# Mutating a minibinder against an Actinomycetes NUDIX protein

The target was a NUDIX domain-containing protein from Actinomycetes.

Target sequence: MSELVEHVDEYDRVLGVVERGEAVREGWPHRIATTICRDRAGRILVLRRSETLSQFPGYYDVMVGGAVDVGESYEEAAARELSEELGVRVPVRFMFKFLCREGISPVWFGVHEAVVTEPLVPDPGEIAWQDWLTEAELCEVVDQWLFVPGGREALRRYLQSGSGS

Starting binder: SDEGARSSSAAFLSLLERQRASLEEDLEAIDDESEEIERRSRRSSSGDGDDSDDAEIRRLAAAMAFLRFQLRQVRNQEDRAQRRLASS

Folding the sequences together gives this model.
Amino acid sequence: MSELVEHVDEYDRVLGVVERGEAVREGWPHRIATTICRDRAGRILVLRRSETLSQFPGYYDVMVGGAVDVGESYEEAAARELSEELGVRVPVRFMFKFLCREGISPVWFGVHEAVVTEPLVPDPGEIAWQDWLTEAELCEVVDQWLFVPGGREALRRYLQSGSGS
Amino acid sequence: SDEGARSSSAAFLSLLERQRASLEEDLEAIDDESEEIERRSRRSSSGDGDDSDDAEIRRLAAAMAFLRFQLRQVRNQEDRAQRRLASS
Repeated sequence: MSELVEHVDEYDRVLGVVERGEAVREGWPHRIATTICRDRAGRILVLRRSETLSQFPGYYDVMVGGAVDVGESYEEAAARELSEELGVRVPVRFMFKFLCREGISPVWFGVHEAVVTEPLVPDPGEIAWQDWLTEAELCEVVDQWLFVPGGREALRRYLQSGSGS
Repeated sequence: SDEGARSSSAAFLSLLERQRASLEEDLEAIDDESEEIERRSRRSSSGDGDDSDDAEIRRLAAAMAFLRFQLRQVRNQEDRAQRRLASS
């Protein structure tokens, strides 16, 4: 695999540029930019990953995103990933970041929020299913559906950050 | 209010029904793909199965097992949501 990422330390400081496969094999953290999407009614977008994806096919997530490119900021990557996966171009707002060690390798998640006011154009190569759930509906499924590593933690932190309107 | 709770329950049931349909569609597509690979493999007259075909069949089998597990979870949630709606 020739995808290049920035290797970061446990404080999210850039150490260098490496191939993503090497970072995964060596346990070197890299950056993932993500967005939790809300509609105007305050519902949260939940998705199920396509069965064709190489990592966590068929798992649920509340985050839309992917690896931050070399030289790209978290915010730039988050906006780019929204356009690529959902076909929308809306402002993203940084909420928080955290180091996740639950997956196949450690990653820094930069979590953003976006309010989506236009129809989604989901990429079927990335997303098998998506819908808008209220926070109450999410509570009913969060412990029952299998979420990607870090997904439940990101949701919990997001809701605790005072976005419960 | 009971009206808000009932409306919310009906909306959630509809969401679960759509998710179940999506899972069923994916299962059908993967099952069809698996059958096609098996048909292609049977037409080959080599003494050994194609290693690439065998690996693909195993990957599809794992995907189907995972989707069936998820489908059971959604069906259980549908049952609970249906009972909630019926009791309100």

Every structure and outcome described here was computed, not measured.

## 1. p.Phe12Leu + p.Ser22Asp + p.Asp54Arg

On binder helix 1, Phe12 rested against target Glu137, Glu140 and Val141, while Ser22 hydrogen-bonded to target Arg48 and touched target Trp129. Binder Asp54, on helix 2, had no lasting contact. Predicted affinity after these mutations stood far below that of the starting binder, which remained the baseline.

No reliable binding mode emerged. Leucine may have covered the target helix less well than phenylalanine, but its effect could not be separated from the others.

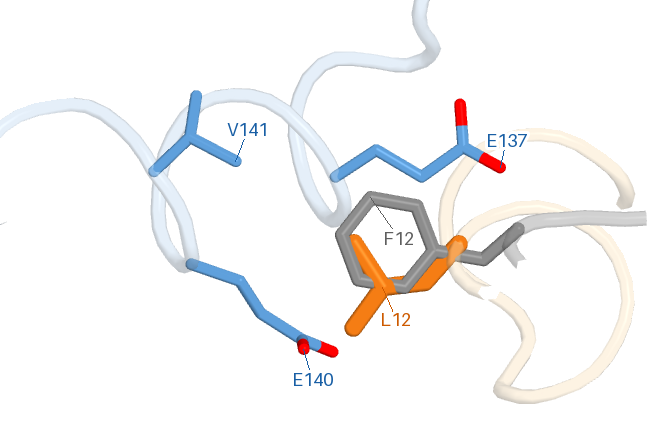
The p.Phe12Leu mutation overlaid on the baseline pose, with the old side chain gray, the new one orange, and target Glu137, Glu140 and Val141 blue. These views use one predicted model apiece and draw its polar contacts as dashes; the description keeps to bonds found in a majority of the models.

## 2. p.Phe12Tyr + p.Leu23Phe + p.Leu67Tyr

Binder Phe12 changed along with Leu23, which lay against target Arg48, and helix 2 residue Leu67, which met target Glu51. For the binder carrying these mutations, predicted association was strongly disfavored relative to the baseline.

Its position on the target was uncertain. Each replacement added bulk, so crowding was a plausible cause.

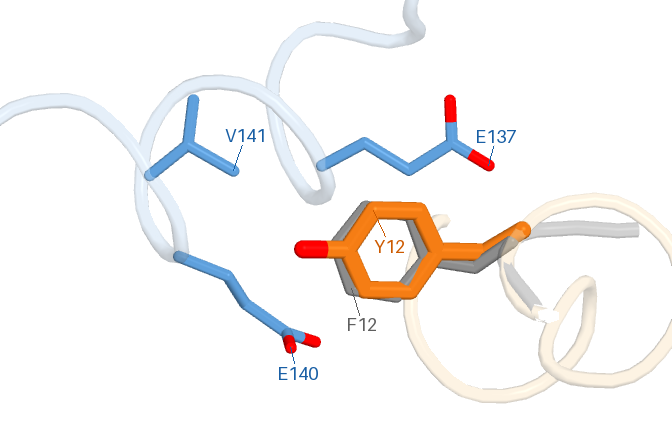
The p.Phe12Tyr mutation overlaid beside target Glu137, Glu140 and Val141.

## 3. p.Leu16Phe + p.Gln19Arg + p.Phe69Lys

On binder helix 1, Leu16 touched target Trp145, and Gln19 both packed against and hydrogen-bonded to target Tyr60 and Trp129. Binder Phe69, on helix 2, covered target Leu146. Relative to the baseline, computed affinity was lowered.

The new contacts could not be trusted. One possibility was that a long, charged arginine fitted poorly where glutamine had met the aromatic rings.

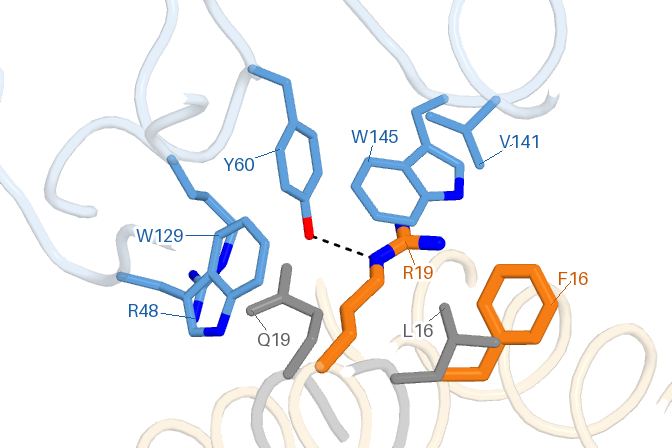
The p.Gln19Arg + p.Leu16Phe mutations with target Arg48, Tyr60, Trp129, Val141 and Trp145.

## 4. p.Phe12Tyr + p.Ser22Arg + p.Leu23Val

This design altered binder Phe12, against the target helix, together with Ser22 and Leu23, both partners of target Arg48. The predicted binding outlook was much poorer than for the baseline.

No dependable complex was obtained. The new arginine might have repelled target Arg48, although the added hydroxyl or the shorter valine could also have mattered.

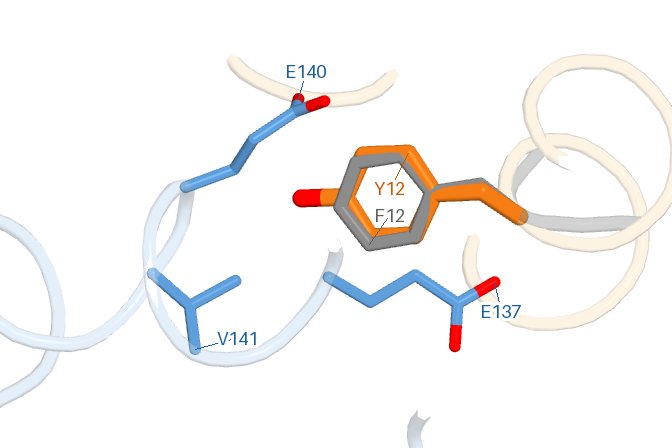
An overlay of p.Phe12Tyr near target Glu137, Glu140 and Val141.

## 5. p.Phe12Pro + p.Gln19Pro

Prolines replaced binder Phe12, which leaned on the target helix, and Gln19, the partner of target Tyr60 and Trp129. Against the baseline, this variant lost heavily on predicted affinity.

The binder could not be placed reliably. Proline lacks the backbone amide hydrogen that a helix depends on, so the mutations probably distorted helix 1 as well as removing interface side chains.

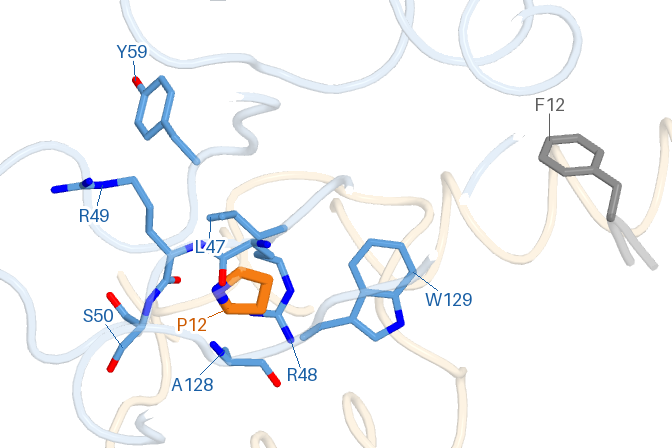
An overlay of p.Phe12Pro, with target residues including Arg48, Tyr59 and Trp129.

## 6. p.Leu23Met + p.Phe66Tyr

Binder Leu23 touched target Arg48, while Phe66, on helix 2, lay across target Gly58, Tyr59 and Leu146. Pairing this variant with the target was computed to be far less favorable than for the baseline.

The pose was too uncertain to interpret. Tyrosine's hydroxyl may have lacked room or a partner, or the flexible methionine may have packed less well than leucine.

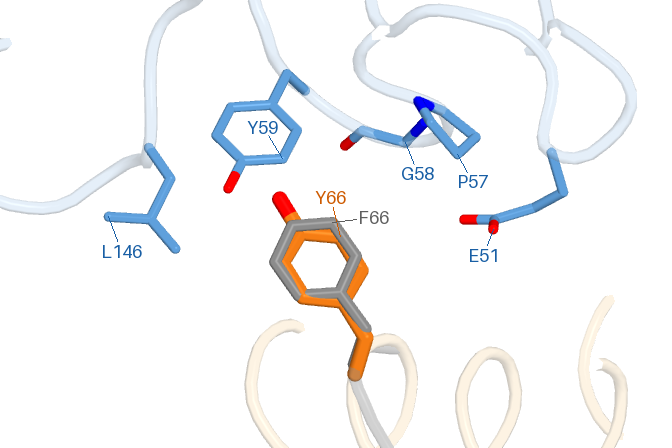
An overlay of p.Phe66Tyr near target Glu51, Pro57, Gly58, Tyr59 and Leu146.

## 7. p.Phe66Val + p.Phe69Glu

Binder Phe66 and Phe69 shared target Leu146, with the former also reaching target Gly58 and Tyr59. Predicted affinity after their replacement stood far above that of the baseline, and this design became the new baseline.

Binder Val66 kept target Gly58 and Tyr59, while Glu69 still lay against target Leu146. Elsewhere, binder Gln19 traded its hydrogen bond to target Trp129 for one to target Arg48, and binder Arg59 bonded to the backbone of target Glu51. That glutamate lost its contact with binder Leu67 and came close to the like-charged binder Asp26. Binder Ser22 left target Trp129.

Removing the bulky rings may have let the helices settle better, though neither mutation could be credited alone.

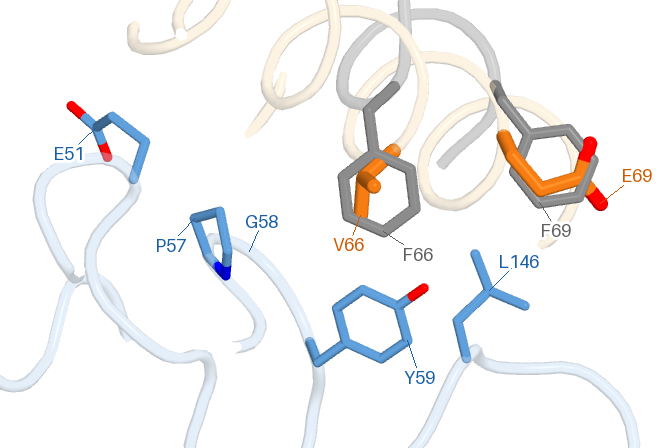
The p.Phe66Val + p.Phe69Glu mutations with target Glu51, Pro57, Gly58, Tyr59 and Leu146.

## 8. p.Leu16Phe + p.Gln19Ile + p.Leu23Phe

In the new baseline, binder Leu16 grazed target Trp145, Gln19 hydrogen-bonded to target Arg48 and Tyr60, and Leu23 leaned on target Arg48. With these mutations, modelled association was heavily disfavored relative to that baseline.

No convincing pose resulted. Isoleucine cannot make glutamine's side-chain hydrogen bonds, which may have contributed, as may the bulk of the phenylalanines.

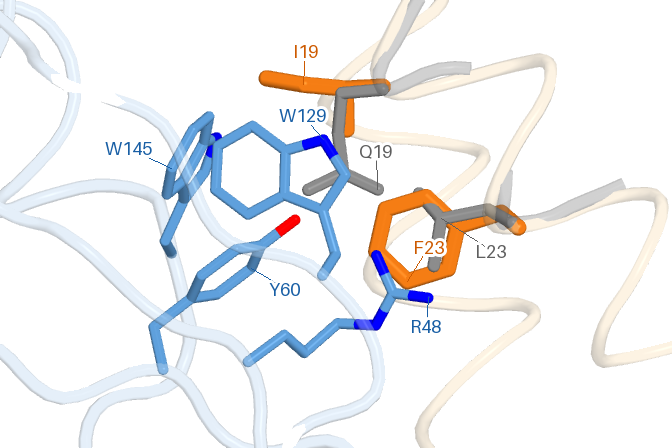
The p.Gln19Ile + p.Leu23Phe mutations with target Arg48, Tyr60, Trp129 and Trp145.

## 9. p.Ser22Asp + p.Asp54Glu

Binder Ser22 hydrogen-bonded to target Arg48, whereas binder Asp54 had no regular partner on the target. Expected affinity was sharply lowered relative to the baseline.

The binding mode was unresolved. Because the change at position 54 was conservative, suspicion fell mainly on Asp22. An acid near arginine looks attractive, but aspartate is costly to bury and a poor helix former.

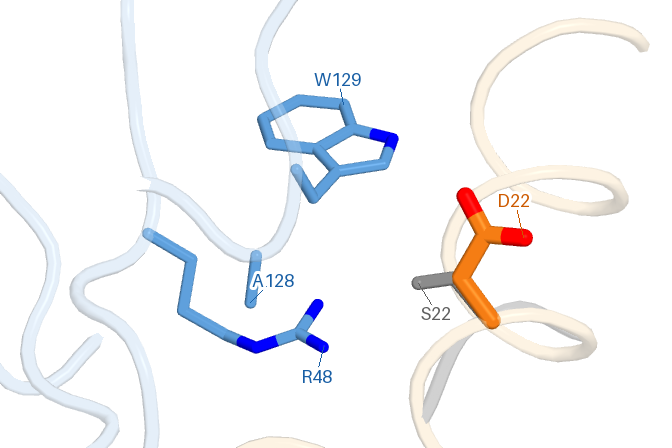
An overlay of p.Ser22Asp beside target Arg48, Ala128 and Trp129.

## 10. p.Leu67Ala + p.Gln82Arg

On binder helix 2, Leu67 now rested on target Gly58, and Gln82 made no persistent contact. The computed outlook for binding was strongly negative compared with the baseline.

Neither new residue engaged the target. Binder Ser22 regained target Trp129, but target Glu140 lost both its packing with binder Phe12 and its backbone hydrogen bond to binder Gln77. Shortening the leucine may have removed a support and shifted the binder, though the arginine's effect was not isolated.

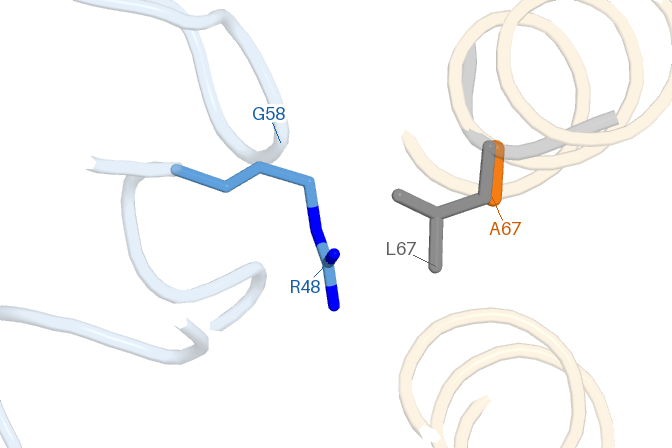
The p.Leu67Ala mutation with target Arg48 and Gly58.

## 11. p.Gln70Asn

Binder Gln70, on helix 2, hydrogen-bonded to the backbones of target Gly58 and Leu146 and packed against target Tyr60 and Leu146. Against the baseline, the asparagine variant won on predicted affinity and was carried forward.

Asn70 kept the same contacts with one methylene fewer. Binder Gln19 gained packing against target Trp145, while binder Leu15 lost target Trp129. The contacts did not clearly explain the gain; perhaps the shorter amide gave up less flexibility to make the same bonds.

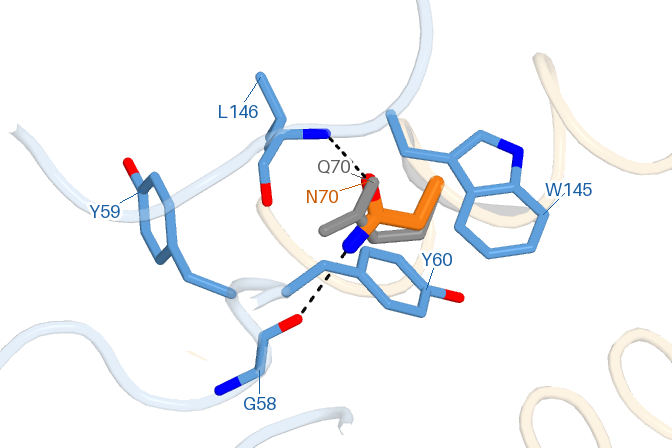
The p.Gln70Asn mutation with target Gly58, Tyr59, Tyr60, Trp145 and Leu146.

## 12. p.Asp26Gly + p.Ala29Arg + p.Gln73Asn

On binder helix 1, Asp26 formed a salt bridge with target Arg48 but also pressed against the like-charged target Glu51, and Ala29 had no stable contact. Binder Gln73, on helix 2, touched target Gln144. The combination was predicted to be favorable for binding and became the baseline.

Gly26 only brushed target Glu51, which now formed a salt bridge with binder Arg29, although that arginine also lay near target Arg48. Binder Asn73 added a hydrogen bond to the backbone of target Gln144. Binder Leu15 and Ser22 recovered target Trp129, and Ser22 added a backbone hydrogen bond with target Arg48.

Exchanging repulsion for attraction at target Glu51 offered a likely explanation, but the individual contributions were unknown.

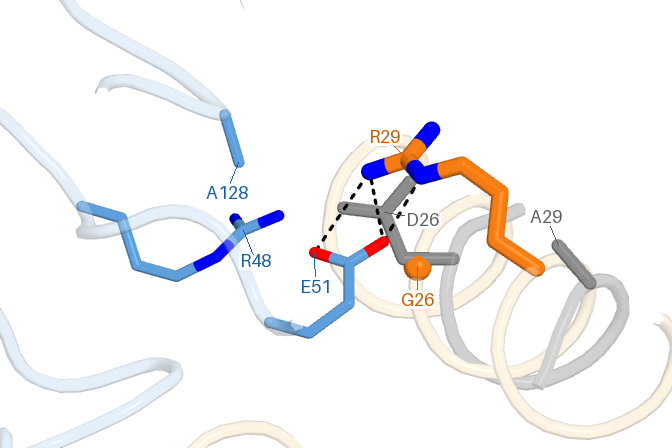
The p.Asp26Gly + p.Ala29Arg mutations with target Arg48, Glu51 and Ala128.

## 13. p.Ser22Gly + p.Leu23Gln

Binder Ser22 held target Arg48 through hydrogen bonds and touched target Trp129, while binder Leu23 packed against the same arginine. Modelled affinity after the mutations fell below that of the baseline.

Gly22 scarcely reached the arginine. Gln23 retained its packing and bonded to target Tyr60, but binder Leu67 lost target Gly58, and binder Asn70 lost target Leu146. The new bond apparently did not repay these losses, and another glycine may have loosened helix 1.

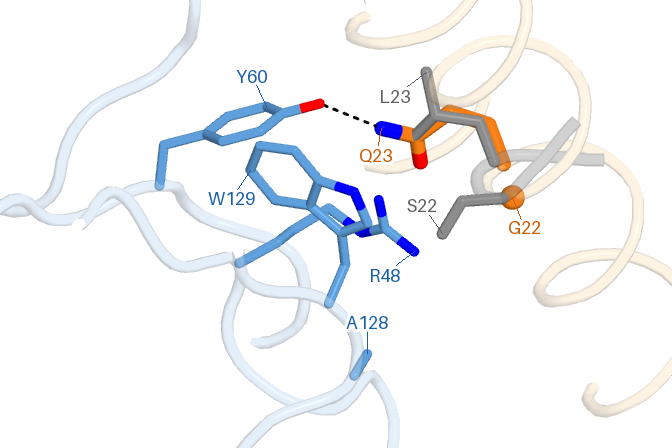
The p.Ser22Gly + p.Leu23Gln mutations with target Arg48, Tyr60, Ala128 and Trp129.

## 14. p.Val66Ile

Binder Val66 sat against target Gly58 and Tyr59. For the binder carrying isoleucine, predicted association was about on par with the baseline, so valine stayed.

Ile66 kept those contacts and also reached target Leu146, as the original phenylalanine had. Touching that leucine from this position seemed to add little.

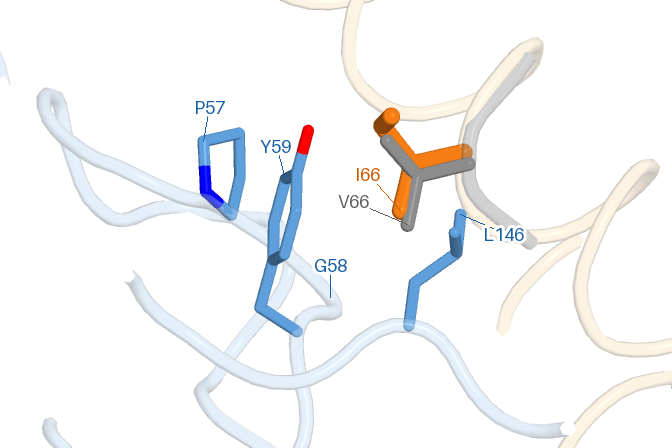
The p.Val66Ile mutation with target Pro57, Gly58, Tyr59 and Leu146.

## 15. p.Ser52Glu

Binder Ser52, on helix 2, made no sustained contact with the target. Computed affinity was neither appreciably raised nor lowered, and the baseline was kept.

Glu52 likewise found no partner, which probably explained the indifference. The contact between binder Leu67 and target Gly58 disappeared without evident cost.

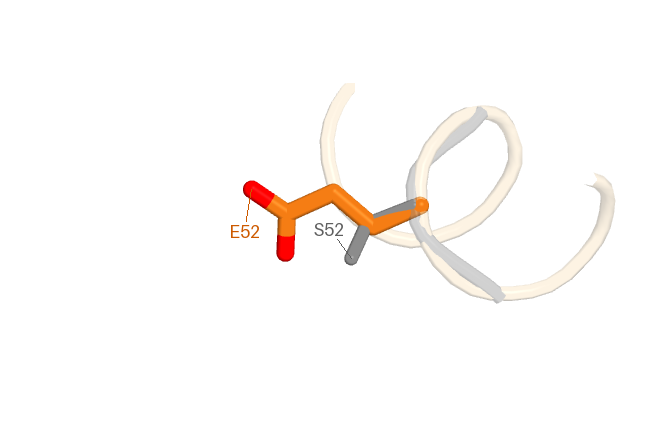
The p.Ser52Glu mutation, with no target residue close enough to draw.

## The final design

The best design was design 12, which carried p.Asp26Gly + p.Ala29Arg + p.Phe66Val + p.Phe69Glu + p.Gln70Asn + p.Gln73Asn. Its interface was modelled with confidence, and its predicted binding was far better than that of the starting binder.

Final sequence: SDEGARSSSAAFLSLLERQRASLEEGLERIDDESEEIERRSRRSSSGDGDDSDDAEIRRLAAAMAVLRENLRNVRNQEDRAQRRLASS

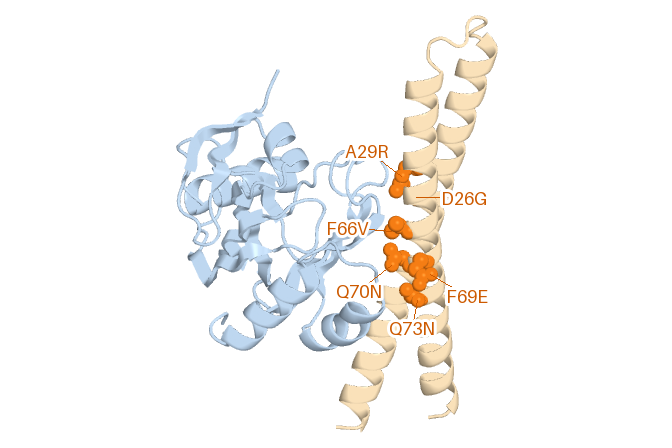
The final complex, with the target pale blue, the binder pale orange and the side chains that differ from the start as orange spheres.

## What this target wants from a binder

On binder helix 1, the predictions favored keeping Phe12 against the target helix around Val141, the neutral amide of Gln19 among target Arg48, Tyr60, Trp129 and Trp145, and a small polar Ser22 and aliphatic Leu23 beside target Arg48. These preferences all rested on combined mutations. Near target Glu51, the favored combination dropped the acid at binder position 26 and supplied arginine at 29. The packing of binder Leu15 and the salt bridge from binder Arg18 to target Asp131 were present but never tested.

On helix 2, the predictions favored compact side chains: valine or isoleucine at 66 over target Gly58 and Tyr59, and asparagine at 70 bonding to the target backbone, the only gain traced to a single mutation. Binder Glu69 and Asn73 belonged to favorable combinations, while the unchanged Val74 and Gln77 engaged target Trp145. Leucine remained preferred at binder position 67, although its contact with target Gly58 appeared dispensable.

The predictions disfavored designs with prolines in helix 1, charge at binder positions 19 or 22, or added aromatic bulk at 16, 23, 66 or 67.